Interviewer: Which surface of the target, a cytidine deaminase from Bacteroidota, does this 88-residue minibinder cover?

The target sequence is: MARISRQQLIIYEELDTATDLLPTEQALWQAARDATNQAYAPYSKFHVGAALLLADGTIFRGTNQENAAYPSGLCAERTALFGLAASQPDHAPIVGMAVAARPSSGDFGPALPCGACRQVMLEYEARQGQPIPLLLPSRAGTIYRFKSLADIMPFNFSADDLPMI

The starting binder is: REFRFDSAEELADLMHDALNARARRRGLSRVDLGQDDDGRWYFGTDDLPAWFRPIVRAEYYINLHAEGRLTARHRREANDLINDLLNN

Predicted structure:
């Protein structure tokens, strides 16, 4: 009958510098930046680090691990999430995530996850049943703060879209 | 001991007092309690590396309570944290 225009709002914060982060967020932010030192990126020369803050106060890290056969590589986000789940099946809830990226010989820049990494991030947030706040460096050199990983993937695919048996 | 905290503010005050009781015993800087513009509870201190794990745990339970998501298990864990901070 009628065409209806709809809006979906993504509510996030933009902070000027890391000193605007809460104290525990600053540590999480720095852990992601430090993790870039462990990246294996001989093909792209781009080092990516991810850090997961757990509710027990531990931090689990991931780094991009490239492969000569590019589809066999893993991003930092997936190495962190897969690594945590595989090595610590009873881990405390994830209460924060940060991502950092830099060229091998240069300054940190933007680090927005690719779609494949966003899908994995969504899966683990859904499995946990609690939102995971997310810190990302913007192209403008500011910091995006999202309340949930789902906030960077609107109209997503999840287990709710699969048939139940 | 078993503590009563019917609101996030009450839990935050208990955690704040417990953190500072430990800080006084150990000669560490005072821990300050705050809220950000979204009402998220947090702690700050000049000795953050020494306090990192207890602060992350305390913030977790307080903010869960503020969100109406504090379970019975979370209440026991929060109570255990308060006792640990007061006694050790």
């Amino acid at each position: 009958m009628a065409r209806i225009s709809r809006q979906q709002l993504i509510i996030y914060e933009e902070l000027d510098t890391a000193t605007d982060l809460l104290p525990t967020e600053q540590a999480l932010w720095q852990a992601a930046r430090d993790a870039t030192n462990q990246a294996y990126a001989p093909y792209s020369k781009f080092h990516v680090g991810a850090a997961l803050l757990l509710a027990d106060g531990t931090i689990f890290r991931g780094t991009n691990q490239e492969n000569a056969a590019y589809p066999s590589g893993l991003c930092a986000e997936r190495t962190a999430l897969f690594g945590l789940a595989a090595s610590q099946p009873d881990h405390a809830p994830i209460v924060g995530m940060a991502v950092a990226a830099r060229p091998s010989s240069g300054d940190f820049g933007p680090a927005l996850p690719c779609g494949a990494c966003r899908q994995v991030m969504l899966e683990y947030e859904a499995r946990q049943g609690q939102p995971i706040p997310l810190l990302l460096p913007s192209r403008a050199g500011t910091i995006y703060r999202f309340k949930s990983l789902a906030d960077i993937m609107p109209f997503n695919f999840s287990a709710d879209d699969l048939p139940m048996i | 001991r078993e503590f009563r905290f019917d609101s996030a503010e009450e839990l935050a005050d208990l955690m704040h007092d417990a953190l500072n009781a430990r800080a006084r015993r150990r000669g560490l800087s005072r821990v300050d309690l705050g809220q950000d513009d979204d009402g998220r509870w947090y702690f700050g201190t000049d000795d953050l590396p020494a306090w990192f794990r207890p602060i992350v745990r305390a913030e977790y339970y307080i903010n869960l309570h503020a969100e109406g998501r504090l379970t019975a298990r979370h209440r026991r864990e929060a109570n255990d944290l308060i006792n640990d901070l007061l006694n050790n």

Designer: It covers a largely nonpolar patch formed by target L22, P23, T24, A27, the stretch from L53 to I59, P93 and V95, with Q130 and several charged residues around it. The binder lays its second helix across the patch, using L48, F52, R53, V56, R57, E59 and Y60, while its second strand contributes R40 and Y42. All the structures and binding effects here are computed predictions, not measurements.

Interviewer: Each variant is compared with the parent sequence, meaning the best design so far. Is predicted binding tighter or looser after Y42I?

Designer: Looser. On the binder's second strand, Y42 rests against target L22 and P23. Isoleucine reaches only L22, and binder R40 loses its own contact with that leucine. The broad ring probably spans this spot better than a short, branched side chain.

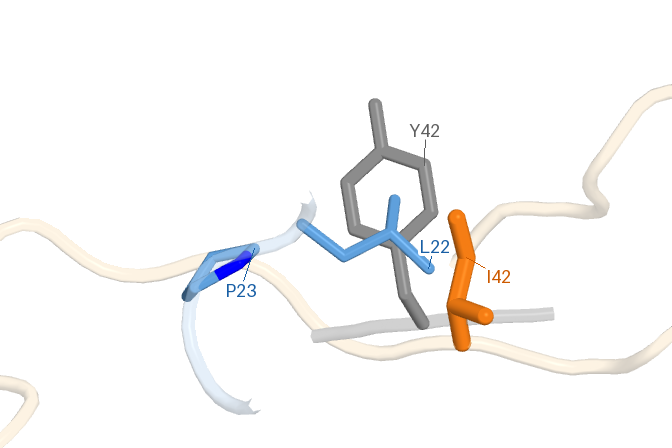
Y42I beside target L22 and P23, with the old side chain gray, the new one orange and target residues blue. Each close-up shows one of several predicted models, with close polar atoms joined by dashes; only those that persist from model to model count as bonds in the text.

Interviewer: Does Y42F/R53L leave binding unchanged?

Designer: No, predicted binding drops sharply. Phenylalanine removes the hydroxyl of Y42, while leucine cannot make the hydrogen bond that R53, lying against target G57, donates to the backbone of target D56. Either loss could matter, but the variant has no reliable placement, and the mutations are not separated.

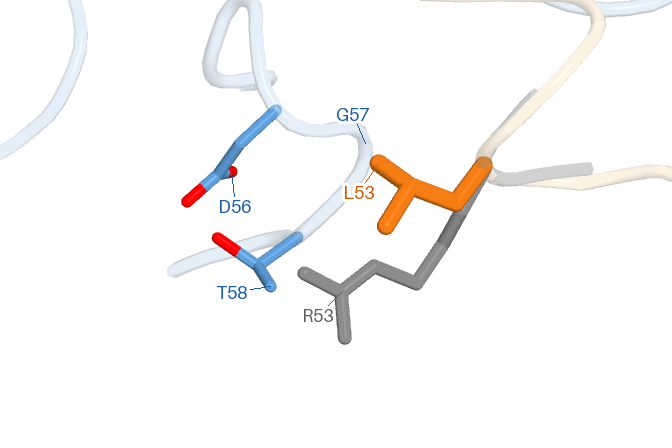
R53L, overlaid on the parent's pose, with target D56, G57 and T58.

Interviewer: True or false: F43H/L64N would outperform the parent sequence.

Designer: False, it is predicted to underperform. Strand position 43 grazes target P23 and helix position 64 grazes target Q130, both before and after, though binder R40 loses contact with target L22. Making two hydrophobic residues polar may disturb the binder's own packing.

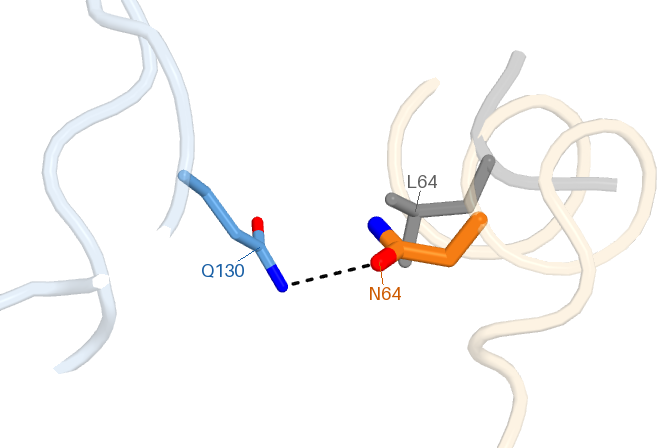
L64N beside target Q130.

Interviewer: Would I55L make the binder bind any differently?

Designer: Yes, much more weakly, by prediction. Either side chain on the second helix only brushes target T24, and binder R40 again slips off target L22. These small contact changes do not explain so large a drop.

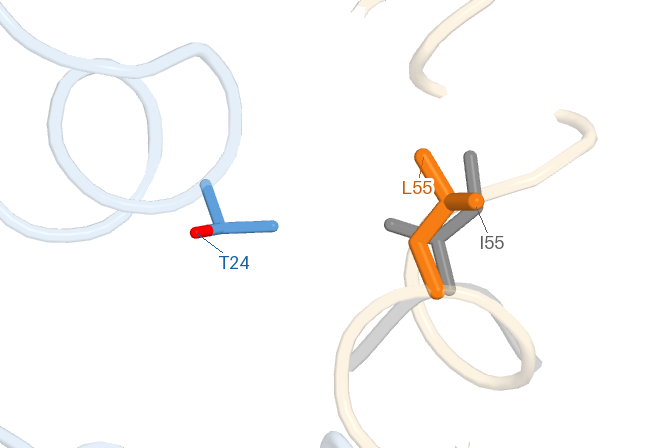
I55L beside target T24.

Interviewer: What happens to affinity with D13R/H16S?

Designer: Predicted affinity rises, and this variant becomes the parent sequence. Both positions are in the binder's first helix, with no consistent target contact before or after. The altered charge might favor the fold or long-range electrostatics, but neither mutation can be credited alone.

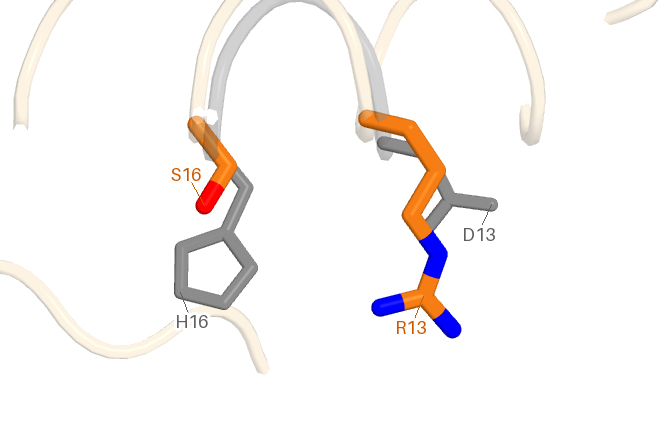
D13R/H16S, with no target residue near enough to draw.

Interviewer: In your opinion, does L48Y/Y61L push affinity up or down?

Designer: Far down in the prediction, with no dependable bound arrangement. In the parent's second helix, L48 sits against target P23, while Y61 has no lasting target contact. Tyrosine may crowd the proline, or losing the ring at 61 may unsettle the binder.

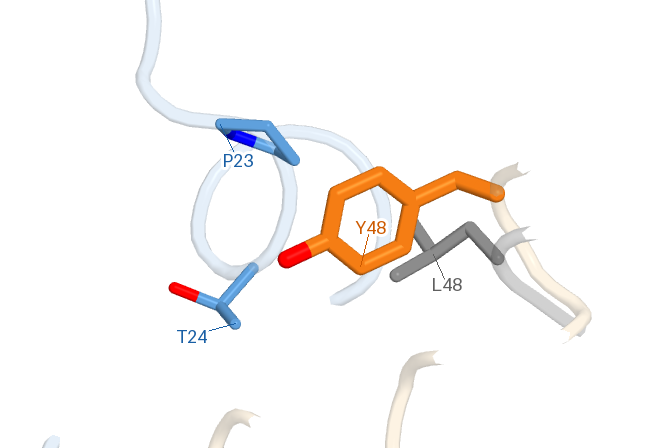
L48Y beside target P23 and T24.

Interviewer: Tighter or looser after I55M/R57K?

Designer: Neither, really, as modelled, so the parent stays. Methionine lightly touches target P23 as well as T24, and lysine lies against target D56 as arginine does. Keeping a long, positive side chain beside that aspartate plausibly preserves the interaction.

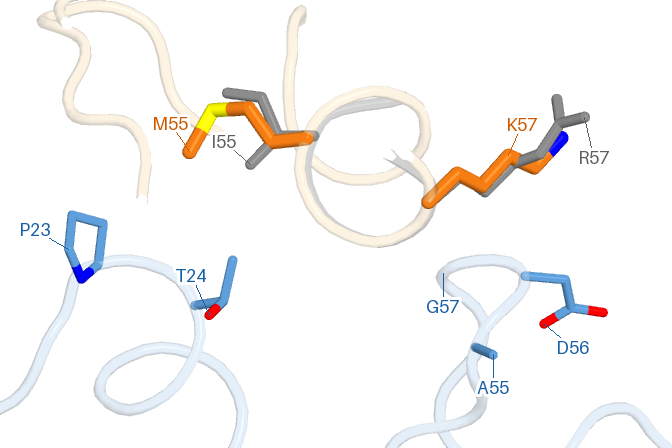
I55M/R57K with target P23, T24, A55, D56 and G57.

Interviewer: Is binding unchanged by R40M/Y60F?

Designer: No, computed binding goes down. Phenylalanine keeps the packing of Y60 against target A55, P93 and V95, but lacks the hydroxyl that hydrogen-bonds to target Q130. Methionine loses the faint contact R40 makes with target L22 in this parent. Either change could be responsible.

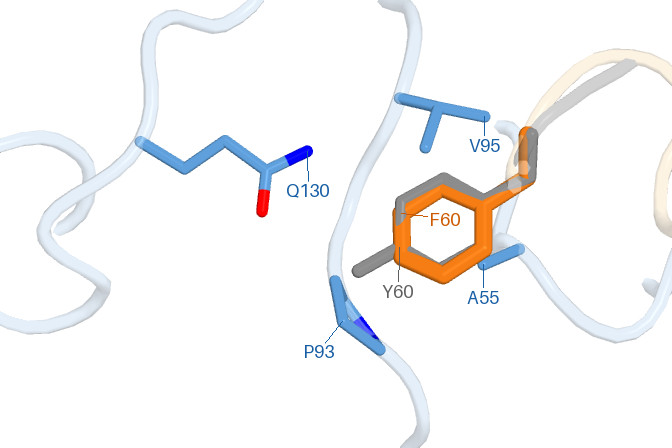
Y60F with target A55, P93, V95 and Q130.

Interviewer: True or false: L48I would beat the parent sequence.

Designer: False, it is expected to bind less well. Isoleucine still meets target P23, binder I55 settles against target T24, and binder D38 no longer sits near the like-charged target E13. However, binder Y60 loses its hydrogen bond to target Q130. Branching close to the backbone may nudge the helix out of position.

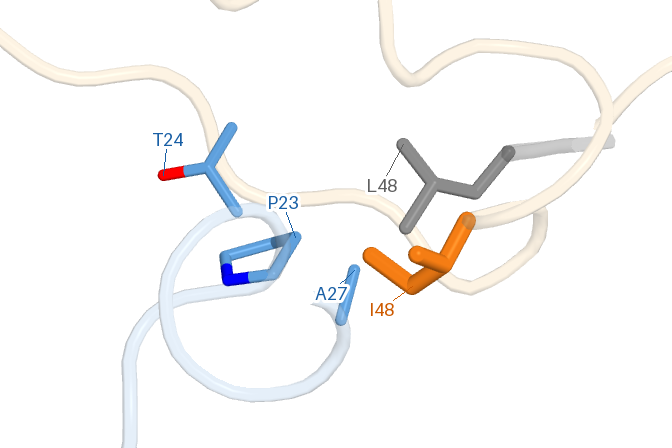
L48I with target P23, T24 and A27.

Interviewer: Would R69Q bind any differently?

Designer: No, the prediction is essentially the same, and the mutation is not kept. In this parent, the loop arginine only skims target G129, Q130 and P131, and glutamine makes no persistent contact. So light a touch apparently contributes little.

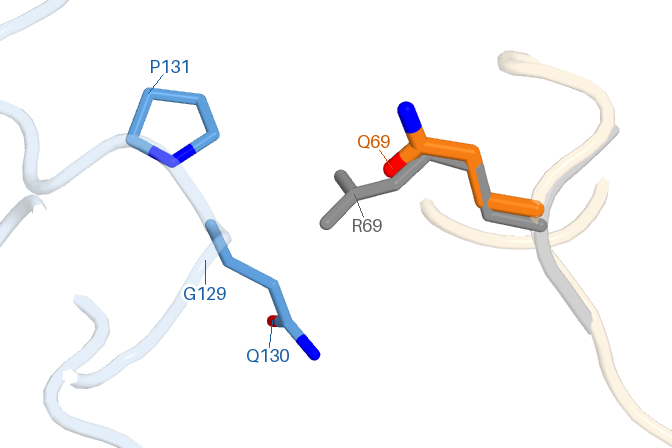
R69Q with target G129, Q130 and P131.

Interviewer: What happens to affinity when E2D/A50E is introduced?

Designer: Predicted affinity holds steady, so the parent remains. Neither loop position 2 nor helix position 50 engages the target, before or after. Binder D38 loses its salt bridge to target K147, and binder Y60 its contact with target P93, suggesting that neither interaction is indispensable.

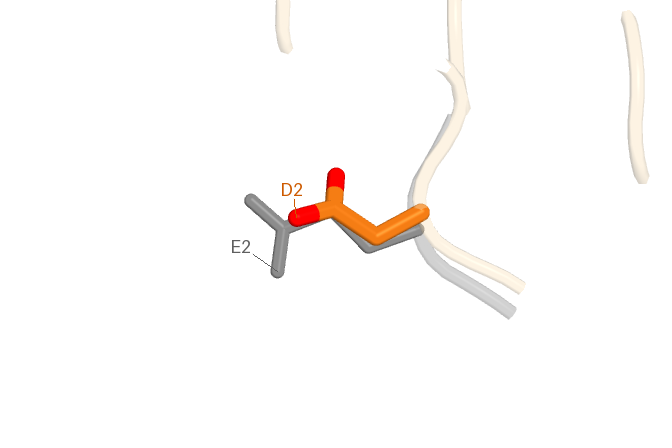
E2D, with no target residue near enough to draw.

Interviewer: Do you expect R40K to move affinity up or down?

Designer: Down, according to the prediction. Lysine lies more fully against target L22 than arginine does, yet binder R53 loses its hydrogen bond to the backbone of target D56. That loss may outweigh the local gain, so conserving charge is no guarantee.

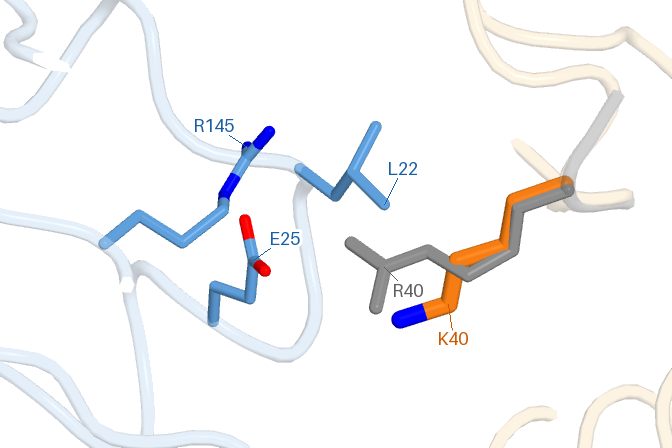
R40K with target L22, E25 and R145.

Interviewer: Tighter or looser with D38Y/R69I?

Designer: Neither, in the computed result, and the parent stands. Tyrosine in the binder's loop gives up the salt bridge to target K147, but replaces a likely repulsion from target E13 with packing against it. Isoleucine drops the light contacts of R69, while binder Y60 gains packing against target Q130. These changes may cancel, or each may matter little.

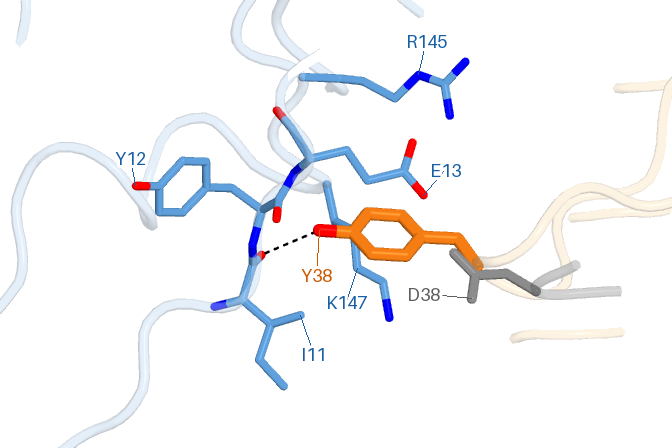
D38Y with target I11, Y12, E13, R145 and K147.

Interviewer: Does L64H leave binding as it is?

Designer: No, modelled binding weakens. Histidine forms a hydrogen bond to target Q130, which leucine hardly reaches, so the contacts alone do not explain it. Both polar replacements at 64 appear in poorer variants, hinting that leucine supports the binder's helix or packing.

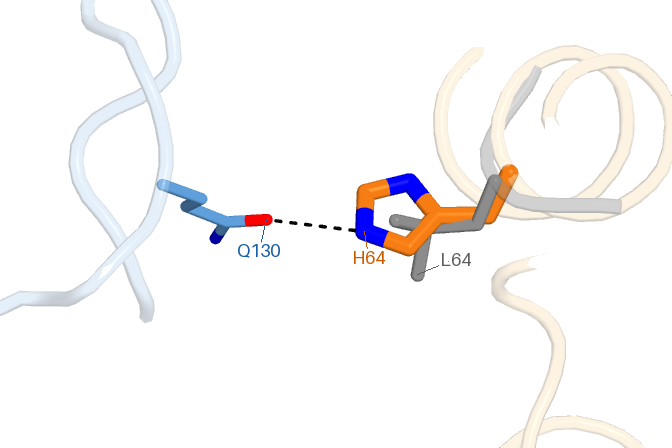
L64H beside target Q130.

Interviewer: True or false: Y42H would bind better than the parent sequence.

Designer: False, it is predicted to bind worse. In this parent Y42 packs against target L22, and histidine does too. As with isoleucine, keeping that contact is not enough, perhaps because a smaller side chain covers the nonpolar surface less well.

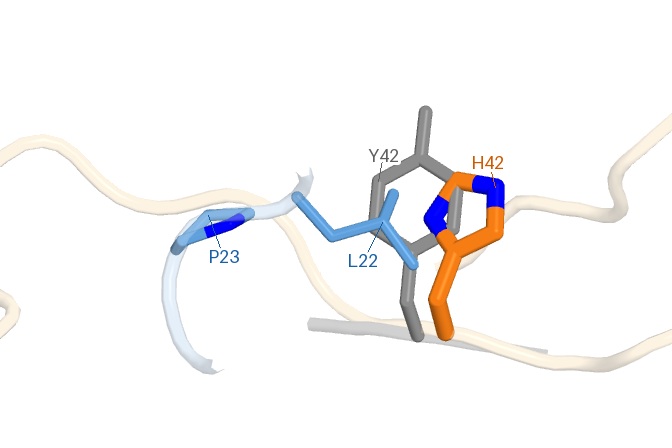
Y42H beside target L22 and P23.

Interviewer: Would R57E/Y60H change how strongly it binds?

Designer: Yes, predicted binding is far weaker, and the variant cannot be placed with confidence. Glutamate would put a negative charge beside target D56, where R57 rests. Histidine is smaller and more polar than Y60, which covers target A55, P93 and V95 and bonds to Q130. Both are plausible causes, but neither is isolated.

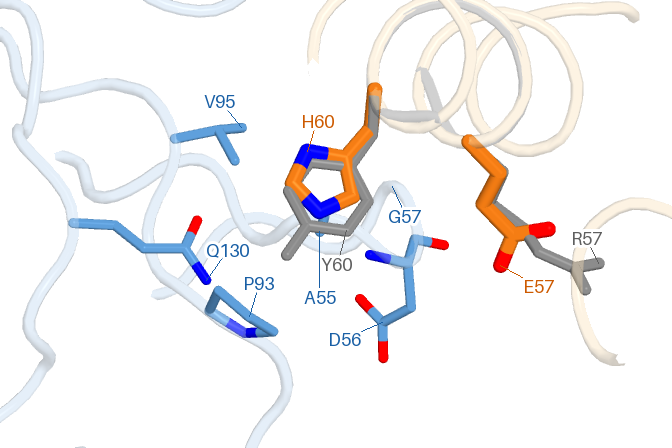
R57E/Y60H, overlaid on the parent's pose, with target A55, D56, G57, P93, V95 and Q130.

Interviewer: What does W51L do to affinity?

Designer: Predicted affinity rises, and the mutation is carried forward. Position 51 lies in the second helix, but neither residue makes sustained contact with the target. Leucine favors helices and may help seat neighboring binder F52, although the contacts give no direct explanation.

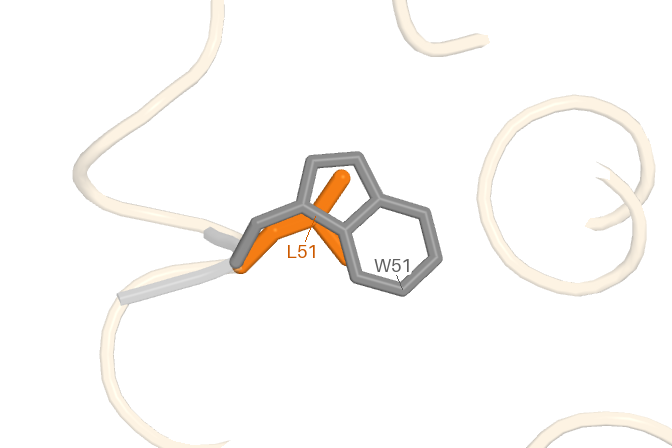
W51L, with no target residue near enough to draw.

Interviewer: Which design comes out best overall?

Designer: The one carrying D13R/H16S/W51L, which is predicted to bind far better than the starting binder, with a confidently modelled interface.

Its sequence is: REFRFDSAEELARLMSDALNARARRRGLSRVDLGQDDDGRWYFGTDDLPALFRPIVRAEYYINLHAEGRLTARHRREANDLINDLLNN

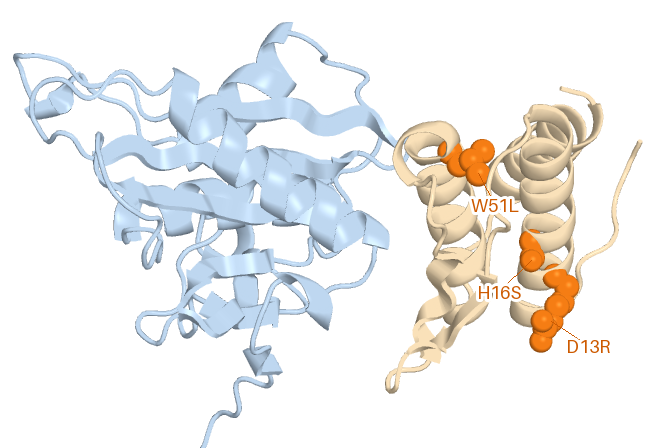
The final complex, with the target pale blue, the binder pale orange and the side chains of D13R/H16S/W51L as orange spheres.

Interviewer: So what does this target want from a binder?

Designer: The predictions favor a helix with a nonpolar face. Binder L48 meets target P23, F52 covers target T24, A27, L53 and I59, V56 sits against target T24, L53, A55 and G57, and Y60 covers target A55, P93 and V95. Hydrogen bonds border that face, from binder R53 to the target D56 backbone, binder E59 to target T24, and binder Y60 to target Q130. Binder F52, V56 and E59 are never mutated, so their importance is inferred from contacts alone.

On the binder, the predictions also favor arginine at 40, tyrosine at 42, and leucine at 48 and 64. Paired mutations suggest keeping arginine at 53, a positive side chain at 57 and tyrosine at 60, while loop positions 38 and 69 look tolerant. The things to avoid are smaller residues at 42, isoleucine at 48, leucine at 55, polar residues at 64 and probably an acid facing target D56. The predicted gains come from leaving the contact face intact and changing residues that do not steadily touch the target.